Side-chain replacements in an antibody Fv against a putative ester cyclase

The target is a putative ester cyclase from Hyphomicrobiales: MSLEDIAQRWMQFWQGGSLASFGDLHAPHFIDHSAAGRAADREGLLQGIRDLYAAFPDFHADIDLLAVDVSKGLVTIRWSATGHMHGRFLDAEPTGRLVGFSGIEIIRVREGQVVDRWGEWDEPSIREQIGAAPRA

The starting design is an antibody Fv: VH: QVQLVQSGAEVKKPGSSVKVSCEASGVTFGPSIISWVRQAPGQGLEWMGGIFTYVEVTNYAQKFQGRVTITADGLTSTVYMELSRLRSEDTAVYFCARIRFPTPSTRESTVIWGQGTMVTVSA VL: DIQMTQSPSSLSASVGDRVTITCRASQSVRKFLNWYQQKPGKAPSLLIFSSNKLQSGVPSRFSGSGSGTDFTLTISSLQPEDFATYYCQQLYEFPFTFGQGTKVEIK

Backbone model:
Amino acid sequence: MSLEDIAQRWMQFWQGGSLASFGDLHAPHFIDHSAAGRAADREGLLQGIRDLYAAFPDFHADIDLLAVDVSKGLVTIRWSATGHMHGRFLDAEPTGRLVGFSGIEIIRVREGQVVDRWGEWDEPSIREQIGAAPRA
Amino acid sequence: QVQLVQSGAEVKKPGSSVKVSCEASGVTFGPSIISWVRQAPGQGLEWMGGIFTYVEVTNYAQKFQGRVTITADGLTSTVYMELSRLRSEDTAVYFCARIRFPTPSTRESTVIWGQGTMVTVSA
Amino acid sequence: DIQMTQSPSSLSASVGDRVTITCRASQSVRKFLNWYQQKPGKAPSLLIFSSNKLQSGVPSRFSGSGSGTDFTLTISSLQPEDFATYYCQQLYEFPFTFGQGTKVEIK
């Protein structure tokens, strides 16, 4: 299975795909280096996905660009997404309004499993769109 | 390629209810909104309500609150709209539409319409 | 609720004419506005999404512009198949309201 195939399967969790394969796709020693206050393991990432869909039930991310480094087992994913804010997020009450998202994920893959994640998104833009206070 | 197929035309008496189905063919709905939109003869489009298919949460236009119920069956990829206490002014074509909001990389149509279902309310 | 007001309600035009239809929102919908074409007895079809993005398969003579509260659909050179009713719809917040429609008729 190519690194691109693994990245596509990984991104389906942000596209409303089944969570049944989540545990198998991530190594037991998986580290989320961008956990943002969640536990930095597989269960922490899974909770982040659940929290996102609780706030944005129509959330859907598309892959804008993939960059693959086969020798290092790295995939960089530039993505964009939308969703209507139906639940609390970033300490703001739901607005019922459409929110746009963009960001970058980097995953490291070993032996067909994701072992590391780094993720960043444009949080200032999200906060502006939902009326949340700027980050201190 | 996603297509939405609606149930057939119905003739109803005042005071009764109608339940129109909207089935996605080829794929599941995914995280999207299914909207119901009606159009009375010679009139414009009127948004009635919608459902977040992933979590089955509904939103209704105020005009229809209390008379419309939208439900989903994920196993059959079908959404239903039920309109109760029908009146002659409810005579219209009822459309379902799947809405998924675009990103720069979206390849699918952001709005896919069903073919429409004529509901006639007469004594 | 965000009200969407289209202008004009109807117009008569000849093949080859430039046609402009406007849509005004009662409050900002940013760029989250779609344009549809509807022919009698048919479901609407998507022409423009996100104010100015052309749906795949739609002829390039159709274009959209605007953001906030004021939006325009333009047909640069009207063709016989373009005689139809056109609707705008905001998709920024529930309920996803439509304009009242603009009927484009043969002169």
């Amino acid at each position: 299975m190519s690194l691109e195939d693994i990245a596509q399967r990984w991104m389906q969790f942000w596209q409303g795909g089944s969570l049944a394969s989540f545990g198998d796709l991530h190594a037991p020693h998986f580290i989320d280096h961008s956990a943002a206050g969640r536990a930095a393991d597989r269960e922490g990432l899974l909770q982040g996905i659940r929290d996102l869909y609780a706030a944005f039930p129509d959330f859907h991310a598309d892959i804008d660009l993939l960059a693959v480094d086969v020798s290092k087992g790295l995939v960089t994913i530039r993505w964009s997404a939308t969703g209507h804010m139906h639940g609390r997020f970033l300490d703001a009450e739901p607005t019922g309004r459409l929110v746009g998202f963009s960001g970058i994920e980097i995953i490291r893959v070993r032996e067909g499993q994701v072992v590391d994640r780094w993720g960043e998104w444009d949080e200032p833009s999200i906060r502006e769109q939902i009326g949340a206070a700027p980050r201190a | 390629q996603v297509q939405l197929v609606q149930s057939g035309a119905e003739v109803k008496k005042p005071g009764s209810s109608v339940k129109v189905s909207c089935e996605a063919s080829g794929v599941t709905f995914g995280p999207s909104i299914i909207s119901w939109v009606r159009q009375a003869p010679g009139q414009g489009l009127e948004w009635m309500g919608g459902i977040f298919t992933y979590v089955e949460v509904t939103n209704y236009a105020q005009k229809f609150q209390g008379r419309v119920t939208i439900t989903a069956d994920g196993l059959t990829s079908t959404v239903y709209m039920e309109l109760s206490r029908l009146r002659s002014e409810d005579t219209a074509v009822y459309f379902c539409a799947r809405i998924r909001f675009p990103t720069p990389s979206t390849r699918e149509s952001t709005v896919i319409w069903g073919q429409g279902t004529m509901v006639t309310v007469s004594a | 609720d965000i009200q969407m007001t289209q202008s004009p309600s109807s117009l008569s035009a000849s093949v080859g004419d430039r046609v402009t239809i406007t849509c005004r929102a009662s409050q900002s919908v940013r760029k989250f506005l779609n344009w549809y074409q509807q022919k009698p007895g048919k479901a609407p079809s998507l022409l423009i999404f996100s104010s100015n993005k052309l749906q795949s398969g739609v002829p390039s003579r159709f274009s959209g512009s605007g953001s906030g509260t004021d939006f325009t659909l333009t047909i640069s050179s009207l063709q016989p198949e373009d005689f139809a009713t056109y609707y705008c719809q905001q998709l920024y917040e529930f309920p996803f309201t439509f304009g009242q429609g603009t009927k484009v008729e043969i002169k």

All structures and effects on binding described here come from computer prediction, not from measurement. Antibody residues are marked HC (heavy chain) or LC (light chain) and numbered sequentially along each chain; unmarked residues belong to the target.

The Fv lies across several target strands and their neighbouring loops. CDR-H1 and CDR-H2 cover the loops around Gly16, Pro57 and Asp58. In CDR-H3, HC Phe101 rests on His84 and Leu98, while HC Thr103, Ser105 and Thr106 form hydrogen bonds with the acidic pair Asp62 and Asp64. CDR-L3 meets His84, Arg97 and Leu98. Each step modifies the best design so far, called the parent.

1. Carrying HC F52L + HC F101Y, the Fv is predicted to attach far less firmly. In the parent, HC Phe52 lies against Pro57, Asp58 and His84, and HC Phe101 reaches His84 from CDR-H3. The variant cannot be placed reliably on the target, so its contacts are unknown. Shrinking one ring and adding a hydroxyl to the other could each disturb this patch. The parent is kept.

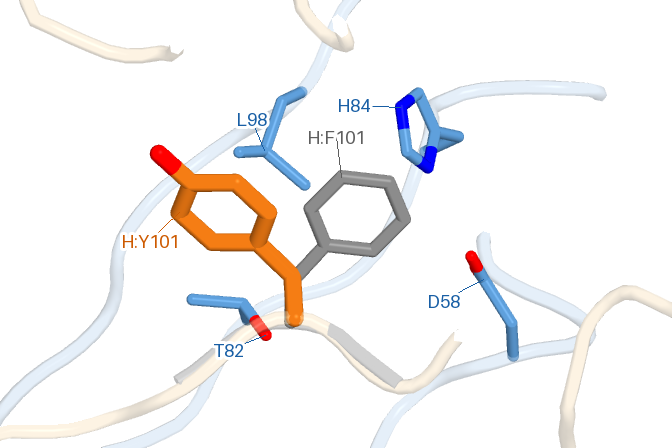
HC F101Y near Asp58, Thr82, His84 and Leu98, with the old side chain gray, the new one orange and target residues blue. Dashes in these pictures mark polar contacts in a single prediction; the description keeps to bonds found in a majority of the models.

2. With HC P31S + LC F94L, predicted binding improves. HC Ser31 keeps the proline's contact with Asp58 and adds a hydrogen bond to the Phe59 backbone. LC Phe94 only grazed the target, whereas LC Leu94 forms a main-chain hydrogen bond with Gly96. HC Tyr54 also gains a bond to the Gly17 backbone. Closer pairing with the target's main chain may explain the gain, and the variant becomes the parent.

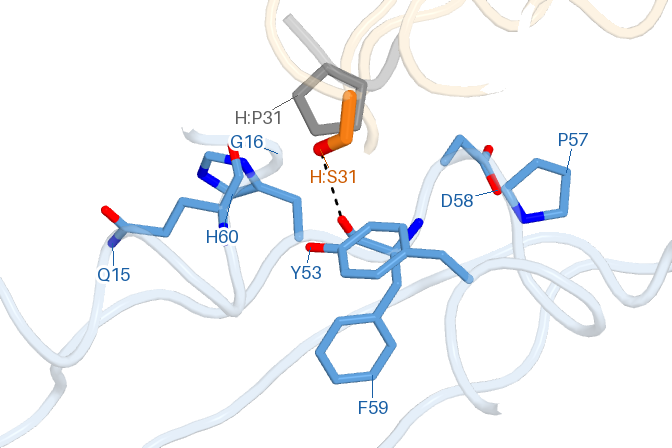
HC P31S near Gln15, Gly16, Asp58 and Phe59.

3. The computed result for HC Y54T + LC R30Q + LC K31N is a loss of binding. HC Thr54 bonds to the Pro57 backbone but gives up the tyrosine's packing against Gly16 and Tyr53 and its bond to Gly17. The two LC positions had little or no contact to lose, so the missing ring is a plausible, though unproven, cause. The parent stands.

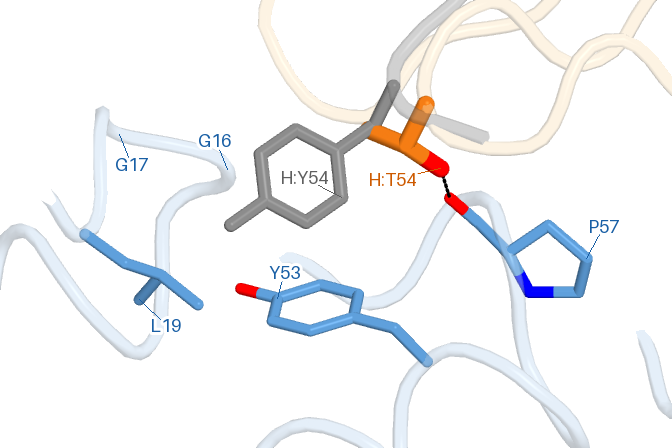
HC Y54T near Gly16, Gly17, Tyr53 and Pro57.

4. In silico, the affinity of HC P102T + LC F32D + LC F96W falls far below the parent's. LC Trp96 adds a hydrogen bond to His84, but HC Phe101 loses its backbone bond to Thr82. LC Asp32 sets a charge against nonpolar Leu98, where a phenyl ring lay before, and HC Thr102 hardly reaches the target. The cost of shielding that charge from water, or of fitting the larger indole, may outweigh the new bond. The variant is dropped.

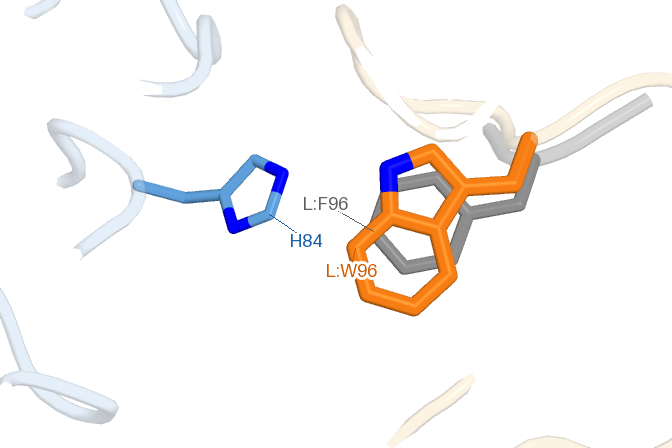
LC F96W beside His84.

5. The HC Y54H + HC T103R variant shows essentially unchanged binding in the model. HC His54 preserves ring packing on Gly16 and Tyr53 and bonds to the Gly16 backbone. HC Arg103 leaves the threonine's site at Asp62, Ser80 and Ala81 to bond with His60, while CDR-H3 loses bonds to Thr82 and Asp64. Gains and losses appear to balance, and the parent is retained.

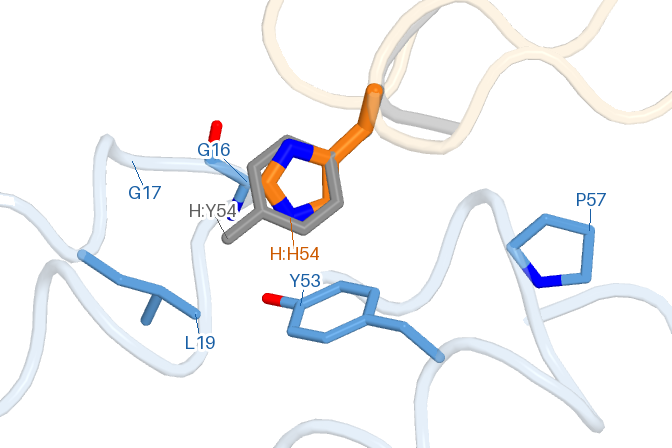
HC Y54H near Gly16, Gly17, Tyr53 and Pro57.

6. After HC T103R + LC Y92S, the predicted affinity is lower, even though HC Arg103 now forms a salt bridge with Asp62. LC Ser92 keeps the main-chain bond to Leu98 but lacks the tyrosine's packing on Arg97 and Leu98. Since the same arginine was tolerated in step 5, the lost aromatic surface is the likelier cause. Neither replacement is kept.

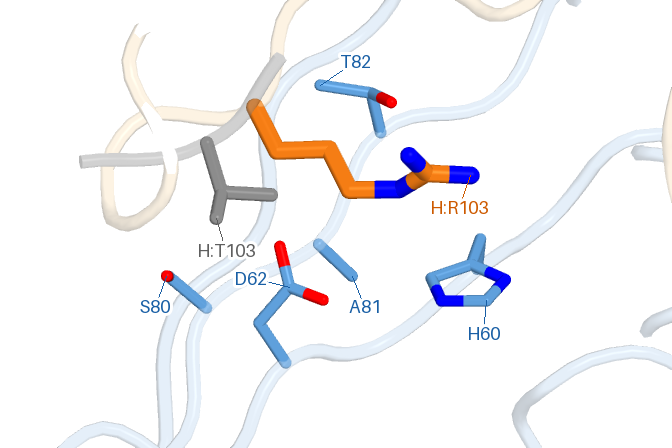
HC T103R near His60, Asp62, Ser80 and Ala81.

7. Carrying HC G30D + LC E93K, the Fv is expected to bind much more weakly, and no dependable arrangement of the complex emerges. LC Glu93 formed a salt bridge with Arg97, so a lysine would turn attraction into repulsion. HC Asp30 may also contribute by bringing a charge to the edge of the Gln15–Gly16 loop. The parent is unchanged.

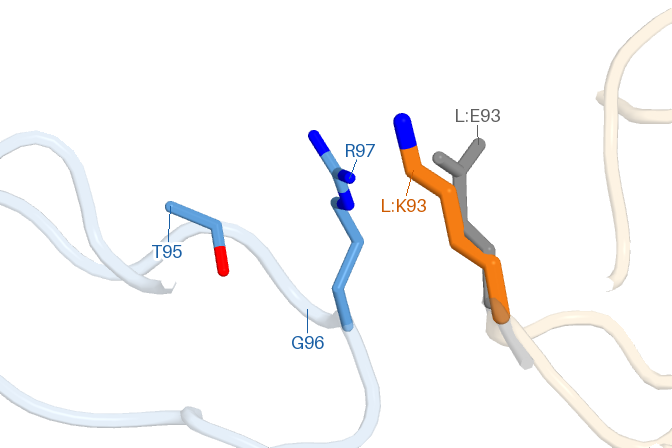
LC E93K near Thr95, Gly96 and Arg97.

8. With HC S31A + LC R30K, modelled binding is about the same. HC Ala31 still touches Asp58 but cannot make the serine's bond to Phe59, and LC Lys30 loses only glancing contacts with Leu98 and Gln129. The serine hydroxyl therefore seems dispensable, and small size may matter more. The parent stays.

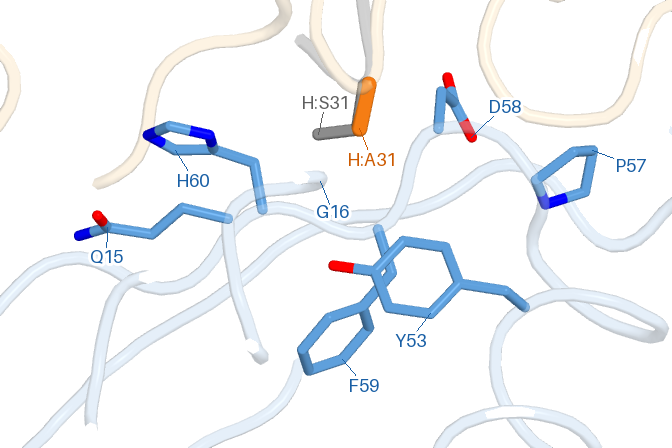
HC S31A near Gly16, Asp58, Phe59 and His60.

9. The prediction for HC F52M + LC L94R is no appreciable change. HC Met52 still covers Pro57 and Asp58, though not His86, suggesting that a flexible nonpolar chain can stand in for the ring. LC Arg94 loses the main-chain bond to Gly96 with no evident net penalty. The variant is not carried forward.

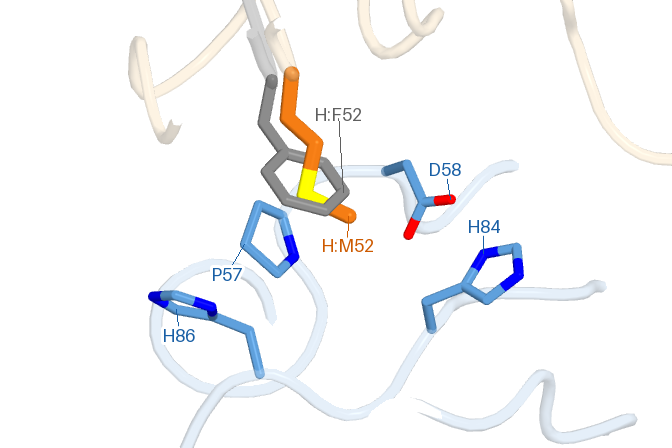
HC F52M near Pro57, Asp58, His84 and His86.

10. In silico, the affinity of HC G30N + HC F101M + HC S105A rises above the parent's. HC Asn30 packs against Gly16 and bonds to its backbone, where glycine barely made contact. HC Met101 preserves the phenylalanine's contacts with Thr82, His84 and Leu98, and its flexibility may improve the fit. HC Ala105 trades a bond to Asp64 for contact with Asp62. Their contributions cannot be separated, and all three pass into the new parent.

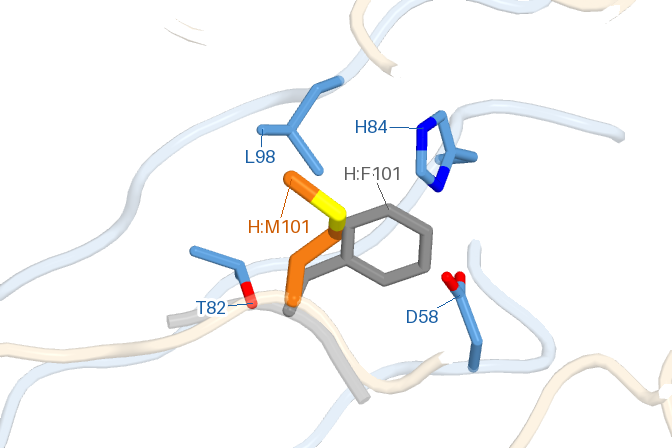
HC F101M near Asp58, Thr82, His84 and Leu98.

11. The HC Y54T + HC V55Y variant shows similar predicted binding. HC Thr54 again bonds to the Pro57 backbone, while HC Tyr55 reaches Tyr53 and Ala54 in the target helix, where the valine had touched Pro57. The new ring may compensate for the one removed, which would explain the contrast with step 3. The parent is retained.

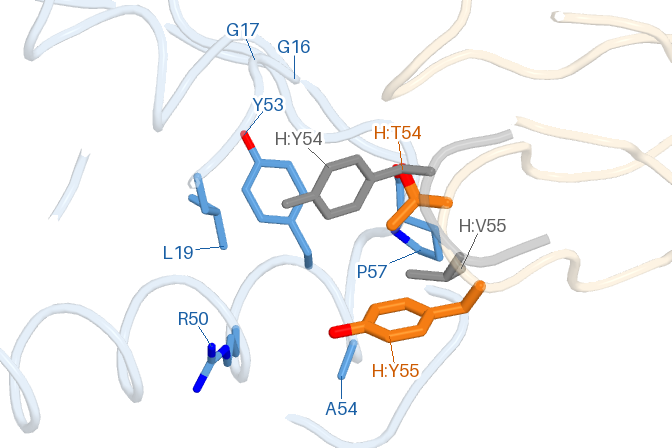
HC Y54T + HC V55Y near Gly16, Tyr53, Ala54 and Pro57.

12. After HC T103I + HC T106R + LC Y92I, the computed affinity is much lower. HC Ile103 cannot make the threonine's hydrogen bond to Asp62, although HC Arg106 forms a salt bridge there. LC Ile92 keeps its main-chain bond to Leu98 but no longer packs against it. Bonds to Gly16 and Gly96 also disappear. As in step 6, a new salt bridge seems unable to offset the losses, and the variant is discarded.

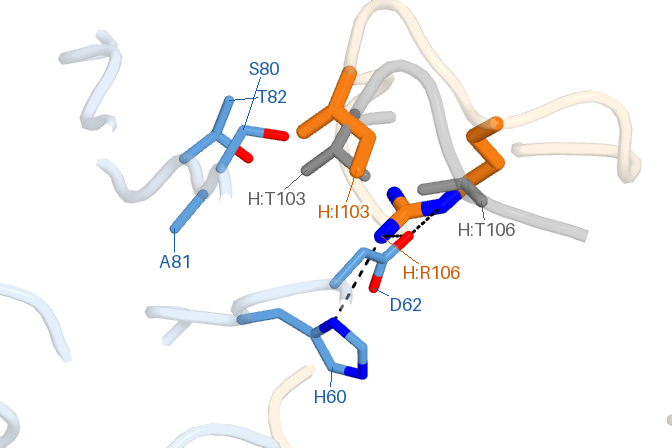
HC T103I + HC T106R near His60, Asp62, Ser80 and Ala81.

13. Carrying HC S31P + HC M101L, the Fv is predicted to attach less firmly. Restoring proline removes the bond that HC Ser31 makes to the Gln15 backbone in this parent, and HC Asn30 loses its bond to Gly16. HC Leu101 makes the same contacts as methionine. This points toward the proline, in agreement with step 2, although a poorer fit of branched leucine is possible. The parent stands.

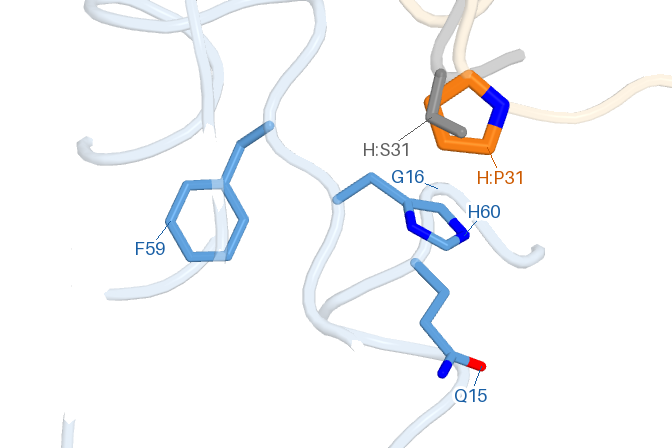
HC S31P near Gln15, Gly16, Phe59 and His60.

14. With HC S31G + HC F52Y + LC L91I, predicted binding suffers badly. HC Gly31 loses the bond to Gln15, HC Tyr52 no longer touches His84 or His86, and HC Ile33 loses contact with Asp58. LC Ile91 keeps the backbone bond to His84. The added hydroxyl or the altered branching may unsettle packing around the histidines, while glycine may loosen CDR-H1. None is kept.

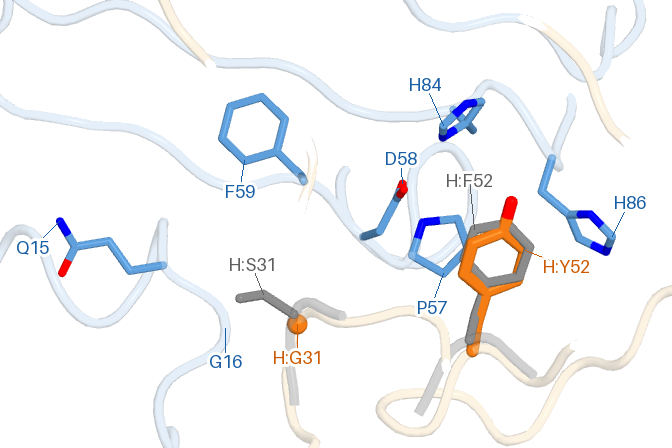
HC F52Y + HC S31G near Gln15, Pro57, Asp58, His84 and His86.

15. The computed result for LC L91V + LC F96Y is a large loss. LC Val91 retains the backbone bond to His84, and LC Tyr96 adds a hydrogen bond to the same residue. However, HC Ile33 loses contact with Asp58 and HC Phe52 with His86. Both LC positions lie where the variable domains usually meet, so reshaping them may shift the neighbouring loops. The parent is kept.

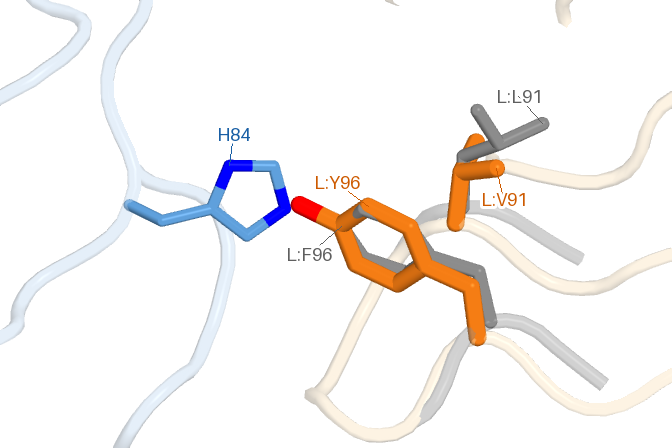
LC L91V + LC F96Y beside His84.

16. In silico, the affinity of HC S32A + HC P104R improves on the parent's. HC Pro104 only brushed Ser80, but HC Arg104 packs against it, bonds to it through the main chain and forms a salt bridge with Asp64. These contacts probably outweigh the nearby positive charge of Arg78 and the loss of bonds from HC Asn30 and HC Thr106. HC Ala32 scarcely touches Asp58, although it could influence loop shape. The variant becomes the parent.

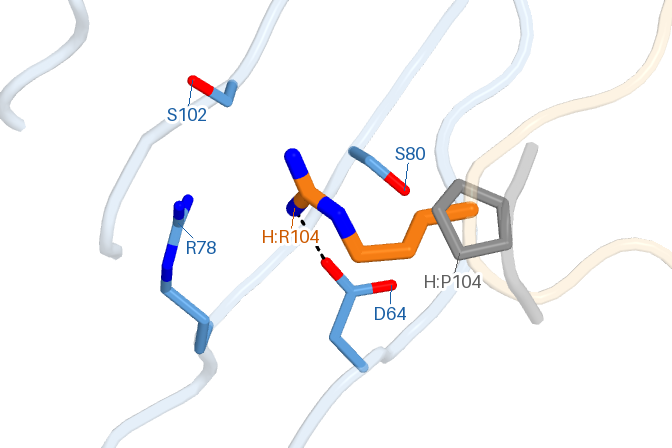
HC P104R near Asp64, Arg78, Ser80 and Ser102.

17. The HC M101Q + LC R30H variant shows much poorer predicted binding. HC Gln101 still lies against His84 and Leu98, but the backbone bond from this position to His60 is lost, as is that from HC Arg104 to Ser80. LC His30 gives up only a marginal contact with Gln129. The likelier cause is a polar amide in a site suited to a nonpolar chain. The parent is retained.

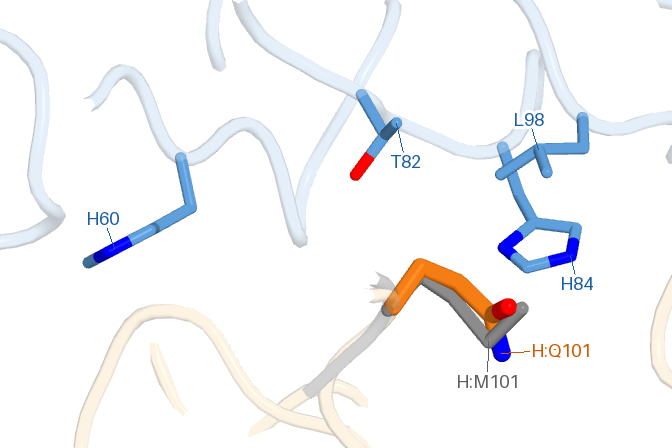
HC M101Q near His60, Thr82, His84 and Leu98.

The best design is the product of step 16, which is predicted to bind far better than the start, with a confidently modelled interface. It carries HC G30N + P31S + S32A + F101M + P104R + S105A and LC F94L.

Its sequence is: VH: QVQLVQSGAEVKKPGSSVKVSCEASGVTFNSAIISWVRQAPGQGLEWMGGIFTYVEVTNYAQKFQGRVTITADGLTSTVYMELSRLRSEDTAVYFCARIRMPTRATRESTVIWGQGTMVTVSA VL: DIQMTQSPSSLSASVGDRVTITCRASQSVRKFLNWYQQKPGKAPSLLIFSSNKLQSGVPSRFSGSGSGTDFTLTISSLQPEDFATYYCQQLYELPFTFGQGTKVEIK

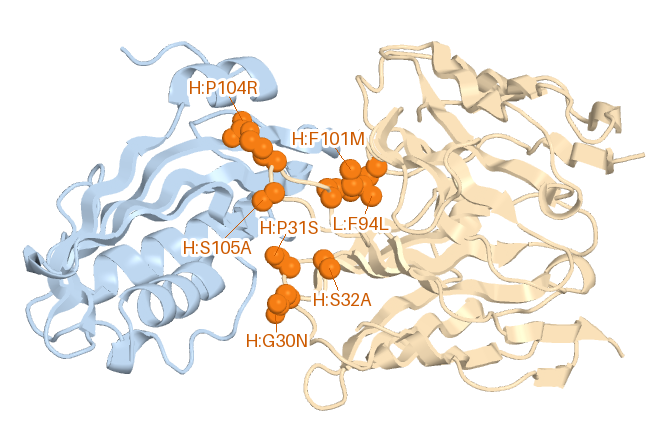
The whole final complex, with the target pale blue, the Fv pale orange and side chains that differ from the start as orange spheres.

Because the replacements came in groups, the preferences of single positions remain inferences. The predictions favor nonpolar packing around Pro57, His84 and Leu98, supplied by methionine or phenylalanine at HC 52 and HC 101, LC Phe32, LC Phe96 and LC Tyr92, with LC Leu91 left in place. Along the loops containing Gly16 and Asp58, they favor asparagine at HC 30, a small residue such as serine or alanine at HC 31, and an aromatic ring at HC 54 or HC 55. At the margins they favor complementary polar groups: HC Thr103 at Asp62, HC Arg104 at Asp64 and LC Glu93 at Arg97.

The predictions disfavor polar or charged side chains against Leu98, larger hydrogen-bonding rings around His84, β-branched residues at LC 91, loss of the LC Tyr92 ring and a positive charge facing Arg97. An added hydrogen bond or salt bridge appears most useful to this target when the existing packing is preserved.